Side-chain replacements in a minibinder for a Flavihumibacter cupin

The target is a cupin type-2 domain-containing protein from Flavihumibacter.

Target sequence: MLHLNDIPAKEFLPGLFGKMLHGESSTLGVWEIRKGAVIPEHSHVNEQITYITEGELQMTIGGKTTVFGPGNVQVIPPNVPHSGLALTDCRVIDSWTPVREAYR

Starting binder: GRVSEEDKERLRRLLEEMRRDQSQDDQEFRQMLKIVVEALLAGEDSETFRRSVEFLKRKTREERAEFRRQHPKLGRQFEELLKIL

Folding the sequences together gives this model.
């Protein structure tokens, strides 16, 4: 059993601090995102599920822009372009299937 | 720092190379580099630009060397940008 406090945080991009747990088939990421941080547009073969637990995160997914707040969840299908802008400080939980190798 | 005309030409070439790159390899980092290059060419000084420059400059020599081993093209582009920053 792991505690989140035992997983070291890494700044993957400016203002995007993440803790990654890699299983055999999936990755769980726990993000703390600073207000104003930009998640540049990208895509990947992994199916992603995004869960906003705190703050307001503006996301553009497949060309559609929506503001996600606490409690909002979203499936981002494989290869769908997406980007983000933190309108406040945010806490976000992501999962990727298969494992998000880029974040190892 | 002021960007010389020679450095602007280097930045334009670098930007064109990045725009042609369709790989999914570290797309977020490539897009961040493009944002920085675009801001330098435009003479813009946004919070996003400053935050990104600080992030890039905080990378240690060891971190840059490891990144370049994993991503030879993107790592070279990053090193070229750092010489101008």
């Amino acid at each position: 059993m792991l505690h989140l406090n035992d997983i070291p945080a890494k700044e993957f991009l400016p203002g995007l601090f993440g803790k990654m747990l890699h299983g055999e088939s999936s990755t769980l990421g726990v993000w703390e995102i600073r207000k104003g941080a930009v998640i540049p547009e990208h895509s990947h073969v992994n199916e992603q599920i995004t869960y906003i637990t705190e703050g307001e995160l503006q996301m553009t997914i497949g060309g559609k822009t929506t503001v996600f707040g606490p409690g909002n969840v979203q499936v981002i299908p494989p290869n769908v372009p997406h980007s983000g802008l933190a309108l406040t400080d945010c806490r976000v939980i992501d999962s990727w299937t298969p494992v998000r190798e880029a974040y190892r | 720092g002021r960007v010389s005309e020679e450095d602007k030409e280097r930045l334009r070439r670098l930007l064109e190379e990045m725009r042609r790159d369709q790989s999914q390899d570290d797309q977020e980092f490539r897009q961040m580099l493009k944002i920085v290059v675009e801001a330098l060419l435009a003479g813009e000084d946004s919070e996003t630009f400053r935050r990104s420059v600080e992030f890039l400059k905080r990378k240690t020599r060891e971190e840059r060397a490891e990144f370049r081993r994993q991503h030879p093209k993107l790592g070279r582009q990053f090193e070229e940008l750092l010489k101008i920053l």

Nothing here is measured at the bench: every structure and every effect on binding is a computed prediction.

The first mutant has tyrosine in place of the binder's Arg51, a third-helix residue that rests against target Pro14 and hydrogen-bonds to the backbone of target Lys35. Relative to the starting design, the predicted interaction is far weaker. No reliable bound arrangement emerges; perhaps a rigid ring cannot follow arginine's flexible path.

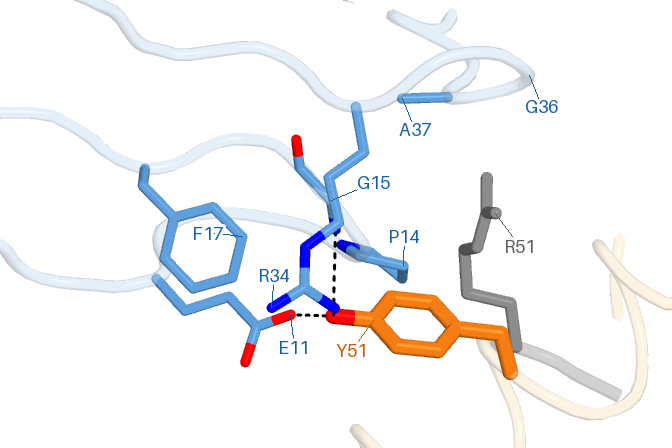
Tyrosine (new, orange) in place of Arg51 (old, gray), with target residues in blue, including Pro14, Gly36 and Ala37. Dashes in these pictures mark polar contacts in a single prediction; some don't hold up in repeat predictions, and the text doesn't count them.

Next comes alanine in place of Gln24, a binder loop residue hydrogen-bonded to target Ser43. The modelled hold on the target stays about as it was. Alanine makes no lasting contact, so that bond seems dispensable. The starting design remains the current lead.

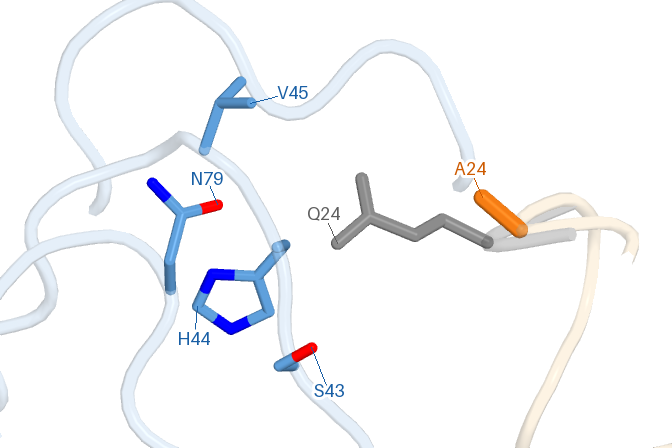
Alanine in place of Gln24, near target Ser43, His44 and Val45.

The next mutant combines glutamate in place of Gln27 with threonine in place of Phe55. Gln27, in the second helix, touches target His42 and hydrogen-bonds to the Ser43 backbone; Phe55, in the third, covers target Glu11, Phe12, Leu13 and Pro14. Should the binder carry both, its predicted affinity will fall. It docks differently, with Glu27 grazing target Gly63 and Thr55 reaching only Pro14. Lost nonpolar cover may matter, but the two effects cannot be separated.

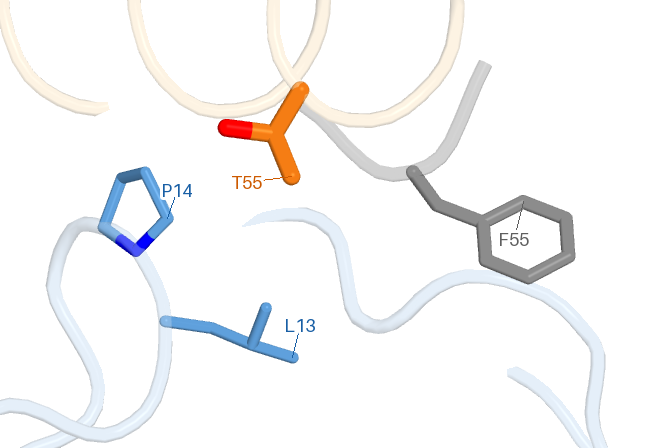
Threonine in place of Phe55 near target Leu13 and Pro14, with the old binder laid onto the new pose.

Val37, in the binder's second helix, has no stable contact with the target. If isoleucine is introduced in its place, the computed verdict for binding is essentially no change. Isoleucine also stays out of the interface, which likely explains this, and the current lead stands.

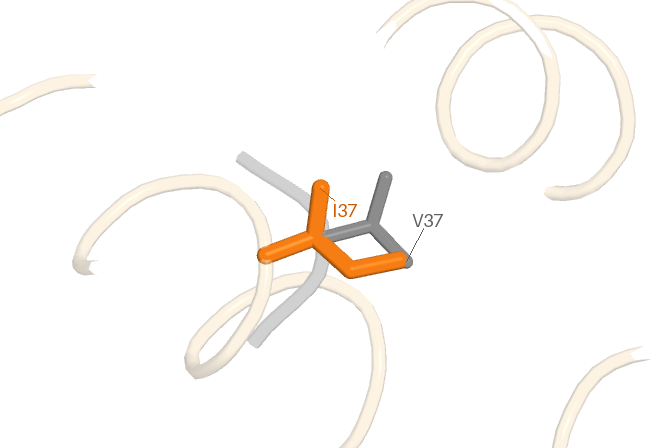
Isoleucine in place of Val37, with no target residue near enough to draw.

Now the binder takes tyrosine in place of Ser52, which only brushes target Pro14, and glutamate in place of Gln70, a fourth-helix residue outside the interface. The double change is predicted to help binding, and this becomes the current lead. Tyr52 lies against Pro14 and hydrogen-bonds to the target's Val38 backbone, while Glu70 makes no lasting contact. The binder's Gln24 also gains target Val45. Ring-on-proline contact is often favorable, but this mutant cannot credit either replacement alone.

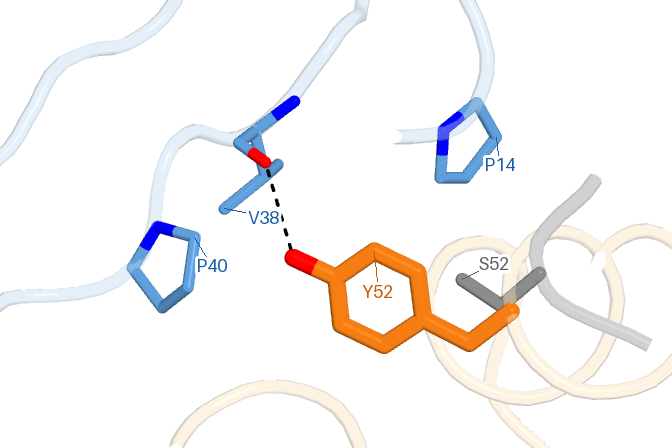
Tyrosine in place of Ser52, near target Pro14, Val38 and Pro40.

Methionine in place of the binder's Gln27 alters a residue hydrogen-bonded to the target's Ser43 backbone. This form is expected to grip about as tightly as the current lead and is not kept. Met27 meets target Ala102, while the binder's Asp25 pairs with target Arg100 and its Asp26 bonds backbone to backbone with Ser43. These new contacts may offset the loss.

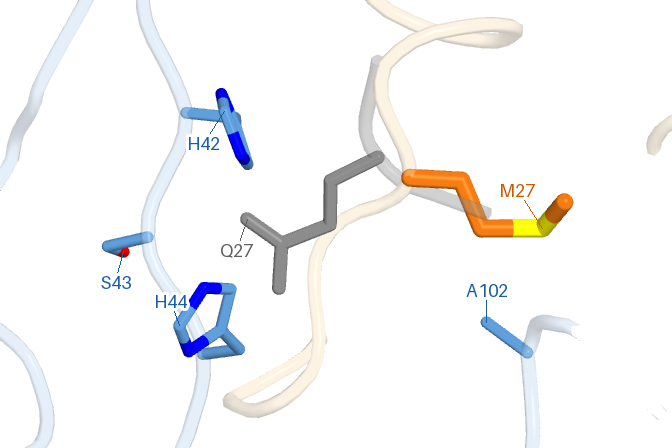
Methionine in place of Gln27, near target His42, Ser43 and Ala102.

Isoleucine in place of the binder's Phe55 changes the side chain covering target Glu11, Leu13 and Pro14. Relative to the current lead, it makes the predicted interaction far weaker. The binder has no dependable placement, suggesting that nonpolar character is insufficient and this patch needs a broad, flat ring.

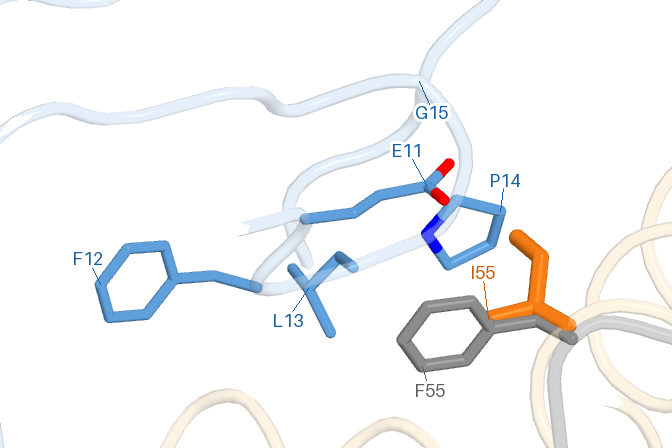
Isoleucine in place of Phe55, laid onto the earlier pose beside target Glu11 through Gly15.

The next replacement is aspartate in place of Glu28. This second-helix residue touches target Leu13 and His42, hydrogen-bonds to His42 and Tyr103, and forms a salt bridge with Arg100. The replacement leaves the modelled hold much looser than the current lead's. Asp28 keeps Leu13 and Tyr103 but loses His42 and Arg100. The shorter side chain probably strands a poorly compensated charge beside a nonpolar surface.

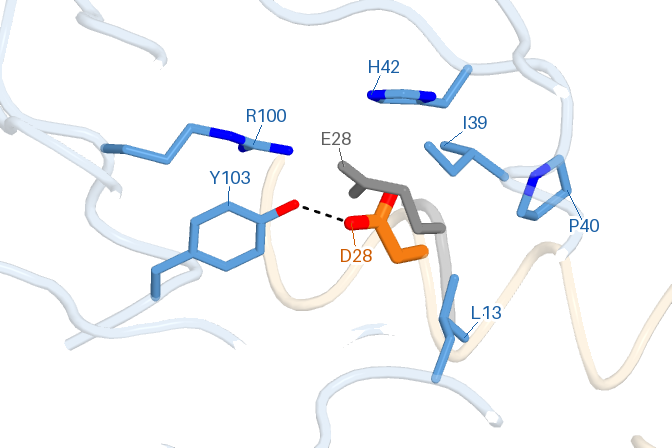
Aspartate in place of Glu28, near target Leu13, His42, Arg100 and Tyr103.

Proline in place of Glu28 alters the same contacts with target Leu13, His42, Arg100 and Tyr103. Should the binder carry it, its predicted affinity will rise, and this becomes the current lead. Pro28 nestles against Leu13, Pro40, His42 and Tyr103 without hydrogen bonds or a salt bridge. Aspartate also loses the bridge, so the likely difference is that proline fills the site with no charge to satisfy.

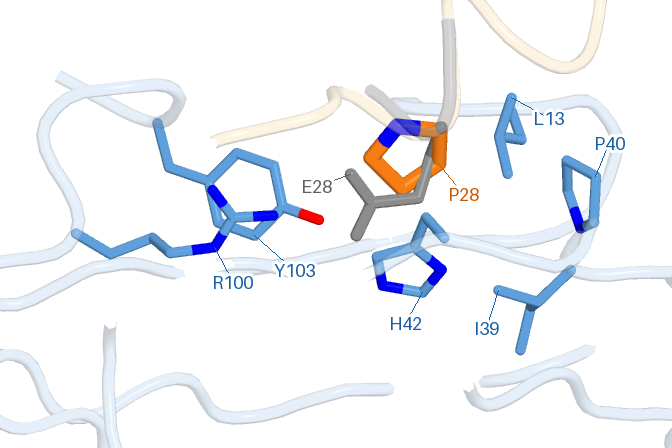
Proline in place of Glu28, near target Leu13, Pro40, His42 and Tyr103.

Further along that helix, the binder's Gln31 touches target Pro40 and His42 and hydrogen-bonds to the Glu41 backbone. If alanine is introduced in its place, the computed verdict is improvement, giving a new current lead. Ala31 keeps only Pro40, but the binder's Gln27 now reaches target His42 and Arg100, and its Gln24 bonds to the Val45 backbone. A small, helix-friendly residue may let its neighbors settle better.

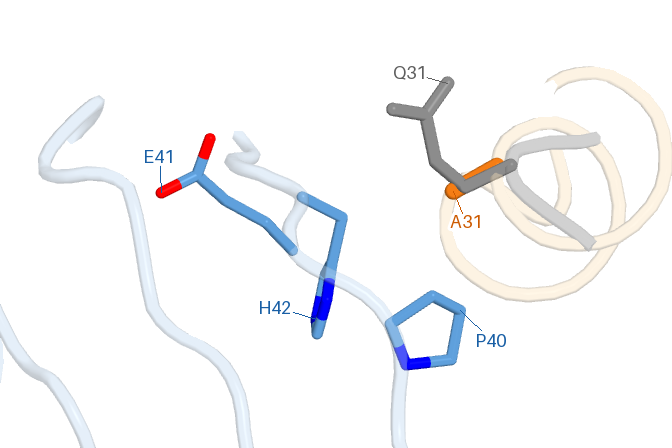
Alanine in place of Gln31, near target Pro40, Glu41 and His42.

Serine in place of the binder's Tyr52 restores the original residue where the ring meets target Pro14 and bonds to the Val38 backbone. The change is predicted to be roughly neutral and is not kept. Ser52 only skims Pro14, but the binder's Met32 picks up that proline, perhaps compensating. Tyrosine thus appears dispensable in this background.

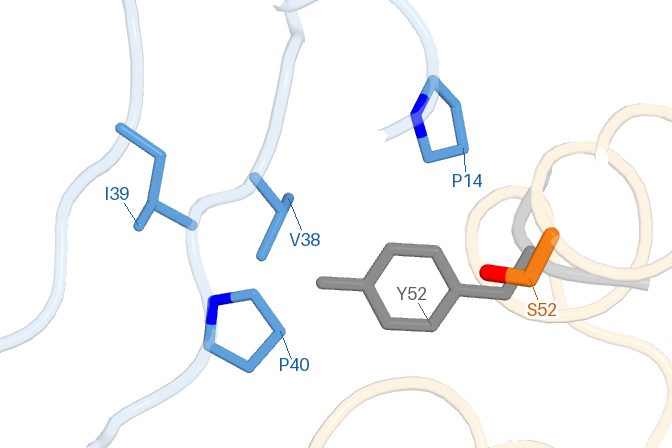
Serine in place of Tyr52, near target Pro14, Val38 and Pro40.

Phenylalanine in place of Gln24 alters the binder loop where it touches target Val45 and hydrogen-bonds to its backbone. This form is expected to grip less tightly than the current lead. Phe24 finds no lasting partner, and the binder's Gln27 loses target His42 and Arg100. Since alanine was tolerated in the starting design, bulk may matter more than the missing bond.

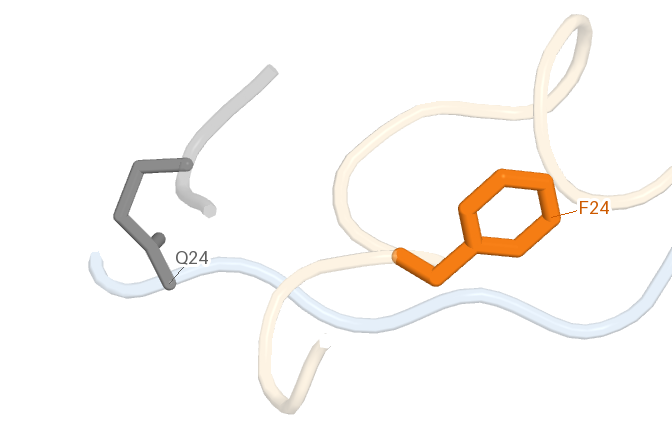
Phenylalanine in place of Gln24, with the old binder laid onto the new pose and no target residue near enough to draw.

Valine in place of the binder's Ala31 enlarges the side chain facing target Pro40. Relative to the current lead, the predicted interaction is far weaker. Val31 still touches Pro40, but the binder's Gln24 loses its bond to target Val45, and its Gln27 leaves target His42 and Arg100. Branching next to the backbone probably crowds a spot that flexible glutamine could accommodate.

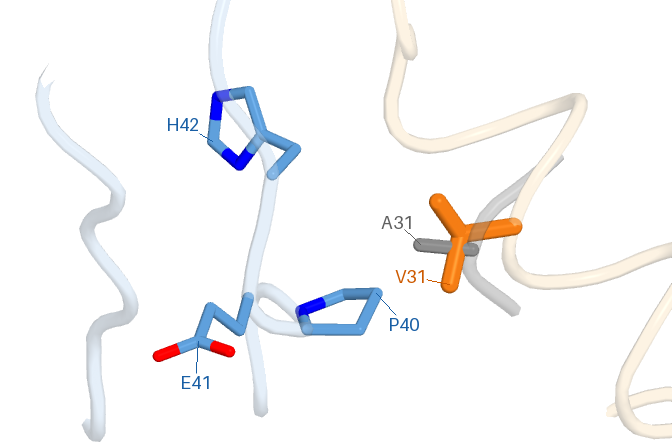
Valine in place of Ala31, near target Pro40, Glu41 and His42.

Phenylalanine in place of the binder's Tyr52 removes the hydroxyl from the ring that meets target Pro14 and bonds to the Val38 backbone. It leaves the modelled hold looser than the current lead's. Phe52 touches Pro14, Val38 and Pro40 without that bond. Serine lacks the bond too and is tolerated, so the trouble may be a bulky ring that leaves a polar backbone group unpartnered.

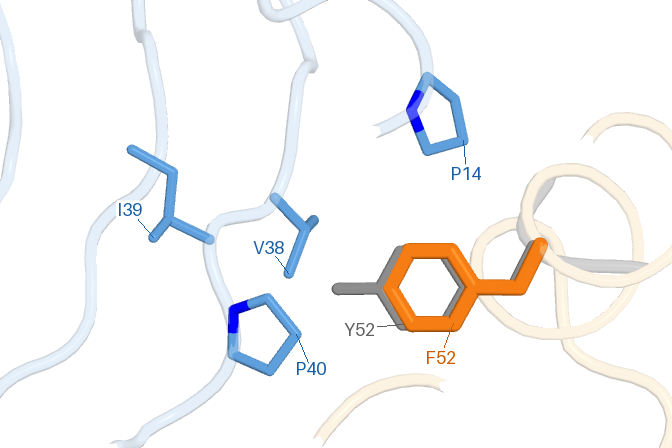
Phenylalanine in place of Tyr52, near target Pro14, Val38 and Pro40.

Arg58, in the binder's third helix, forms a salt bridge with target Glu11. Should the binder carry lysine in its place, its predicted affinity will fall below the current lead's. Lys58 keeps the charge but makes no persistent contact, so arginine's reach and forked tip seem to matter.

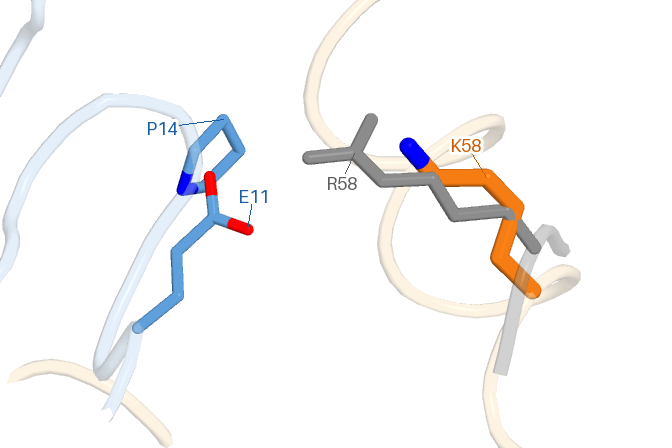
Lysine in place of Arg58, near target Glu11 and Pro14.

Tyrosine in place of the binder's Phe55 adds a hydroxyl to the ring over target Glu11, Leu13 and Pro14. If it is introduced, the computed verdict against the current lead is impairment. Tyr55 keeps those contacts and adds hydrogen bonds to the target's Glu11 and Phe12 backbone, but the binder's Gln24 and Gln27 leave target Val45 and His42. The new bonds may shift the binder at a cost elsewhere.

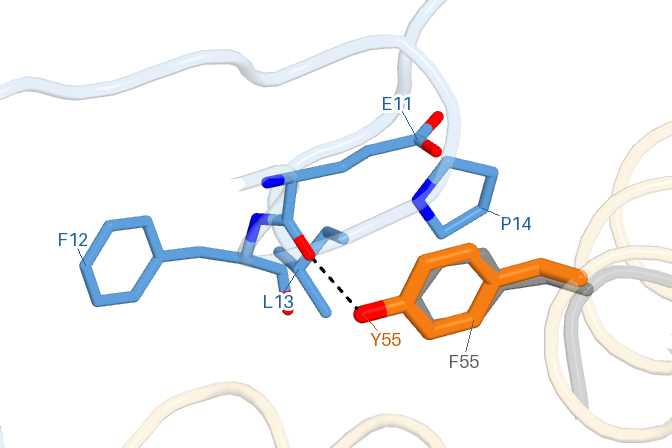
Tyrosine in place of Phe55, beside target Glu11, Phe12, Leu13 and Pro14.

Another mutant pairs isoleucine in place of the binder's Val37, outside the interface, with serine in place of its Tyr52, which contacts target Pro14 and Val38. The combination is predicted to hurt binding relative to the current lead. Ile37 stays clear of the target, Ser52 only brushes Pro14, and the binder's Gln24 and Gln27 lose target Val45 and His42. Each replacement was about neutral alone, though in different backgrounds, and the local contacts do not explain the difference.

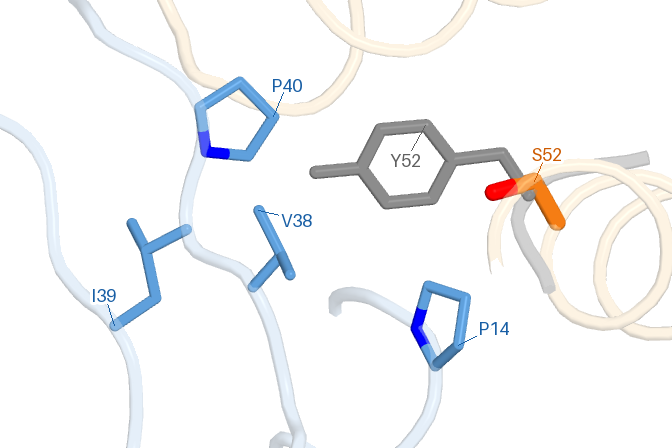
Serine in place of Tyr52 in the double mutant, near target Pro14, Val38 and Pro40.

The best design overall carries Pro28, Ala31, Tyr52 and Glu70, and is predicted to bind far better than the start, with a confidently modelled interface.

Final binder: GRVSEEDKERLRRLLEEMRRDQSQDDQPFRAMLKIVVEALLAGEDSETFRRYVEFLKRKTREERAEFRREHPKLGRQFEELLKIL

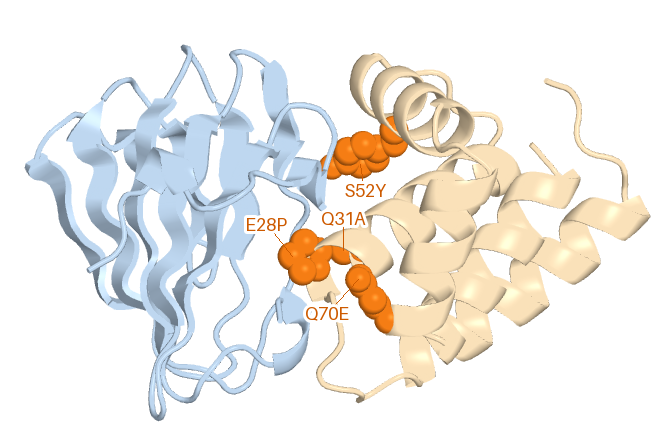
The final complex, with the target pale blue, the binder pale orange, and side chains that differ from the start as orange spheres.

Against this target, the predictions favor compact, uncharged residues on the binder's second helix: proline at 28 against target His42 and alanine at 31 against target Pro40. On the third helix, they favor phenylalanine at 55 over target Glu11, Leu13 and Pro14, arginine at 58 paired with target Glu11, and arginine at 51 beside target Gly36. Binder position 52 accepts tyrosine or, less dependably, serine. Glutamines at 24 and 27 reach target Val45, His42 and Arg100, although earlier designs tolerate alanine and methionine there, respectively.

The predictions disfavor aspartate at binder position 28, valine at 31, phenylalanine at 24 or 52, tyrosine at 51, isoleucine or tyrosine at 55, and lysine at 58. Overall, they appear to reward a close fit to this surface more than additional hydrogen bonds.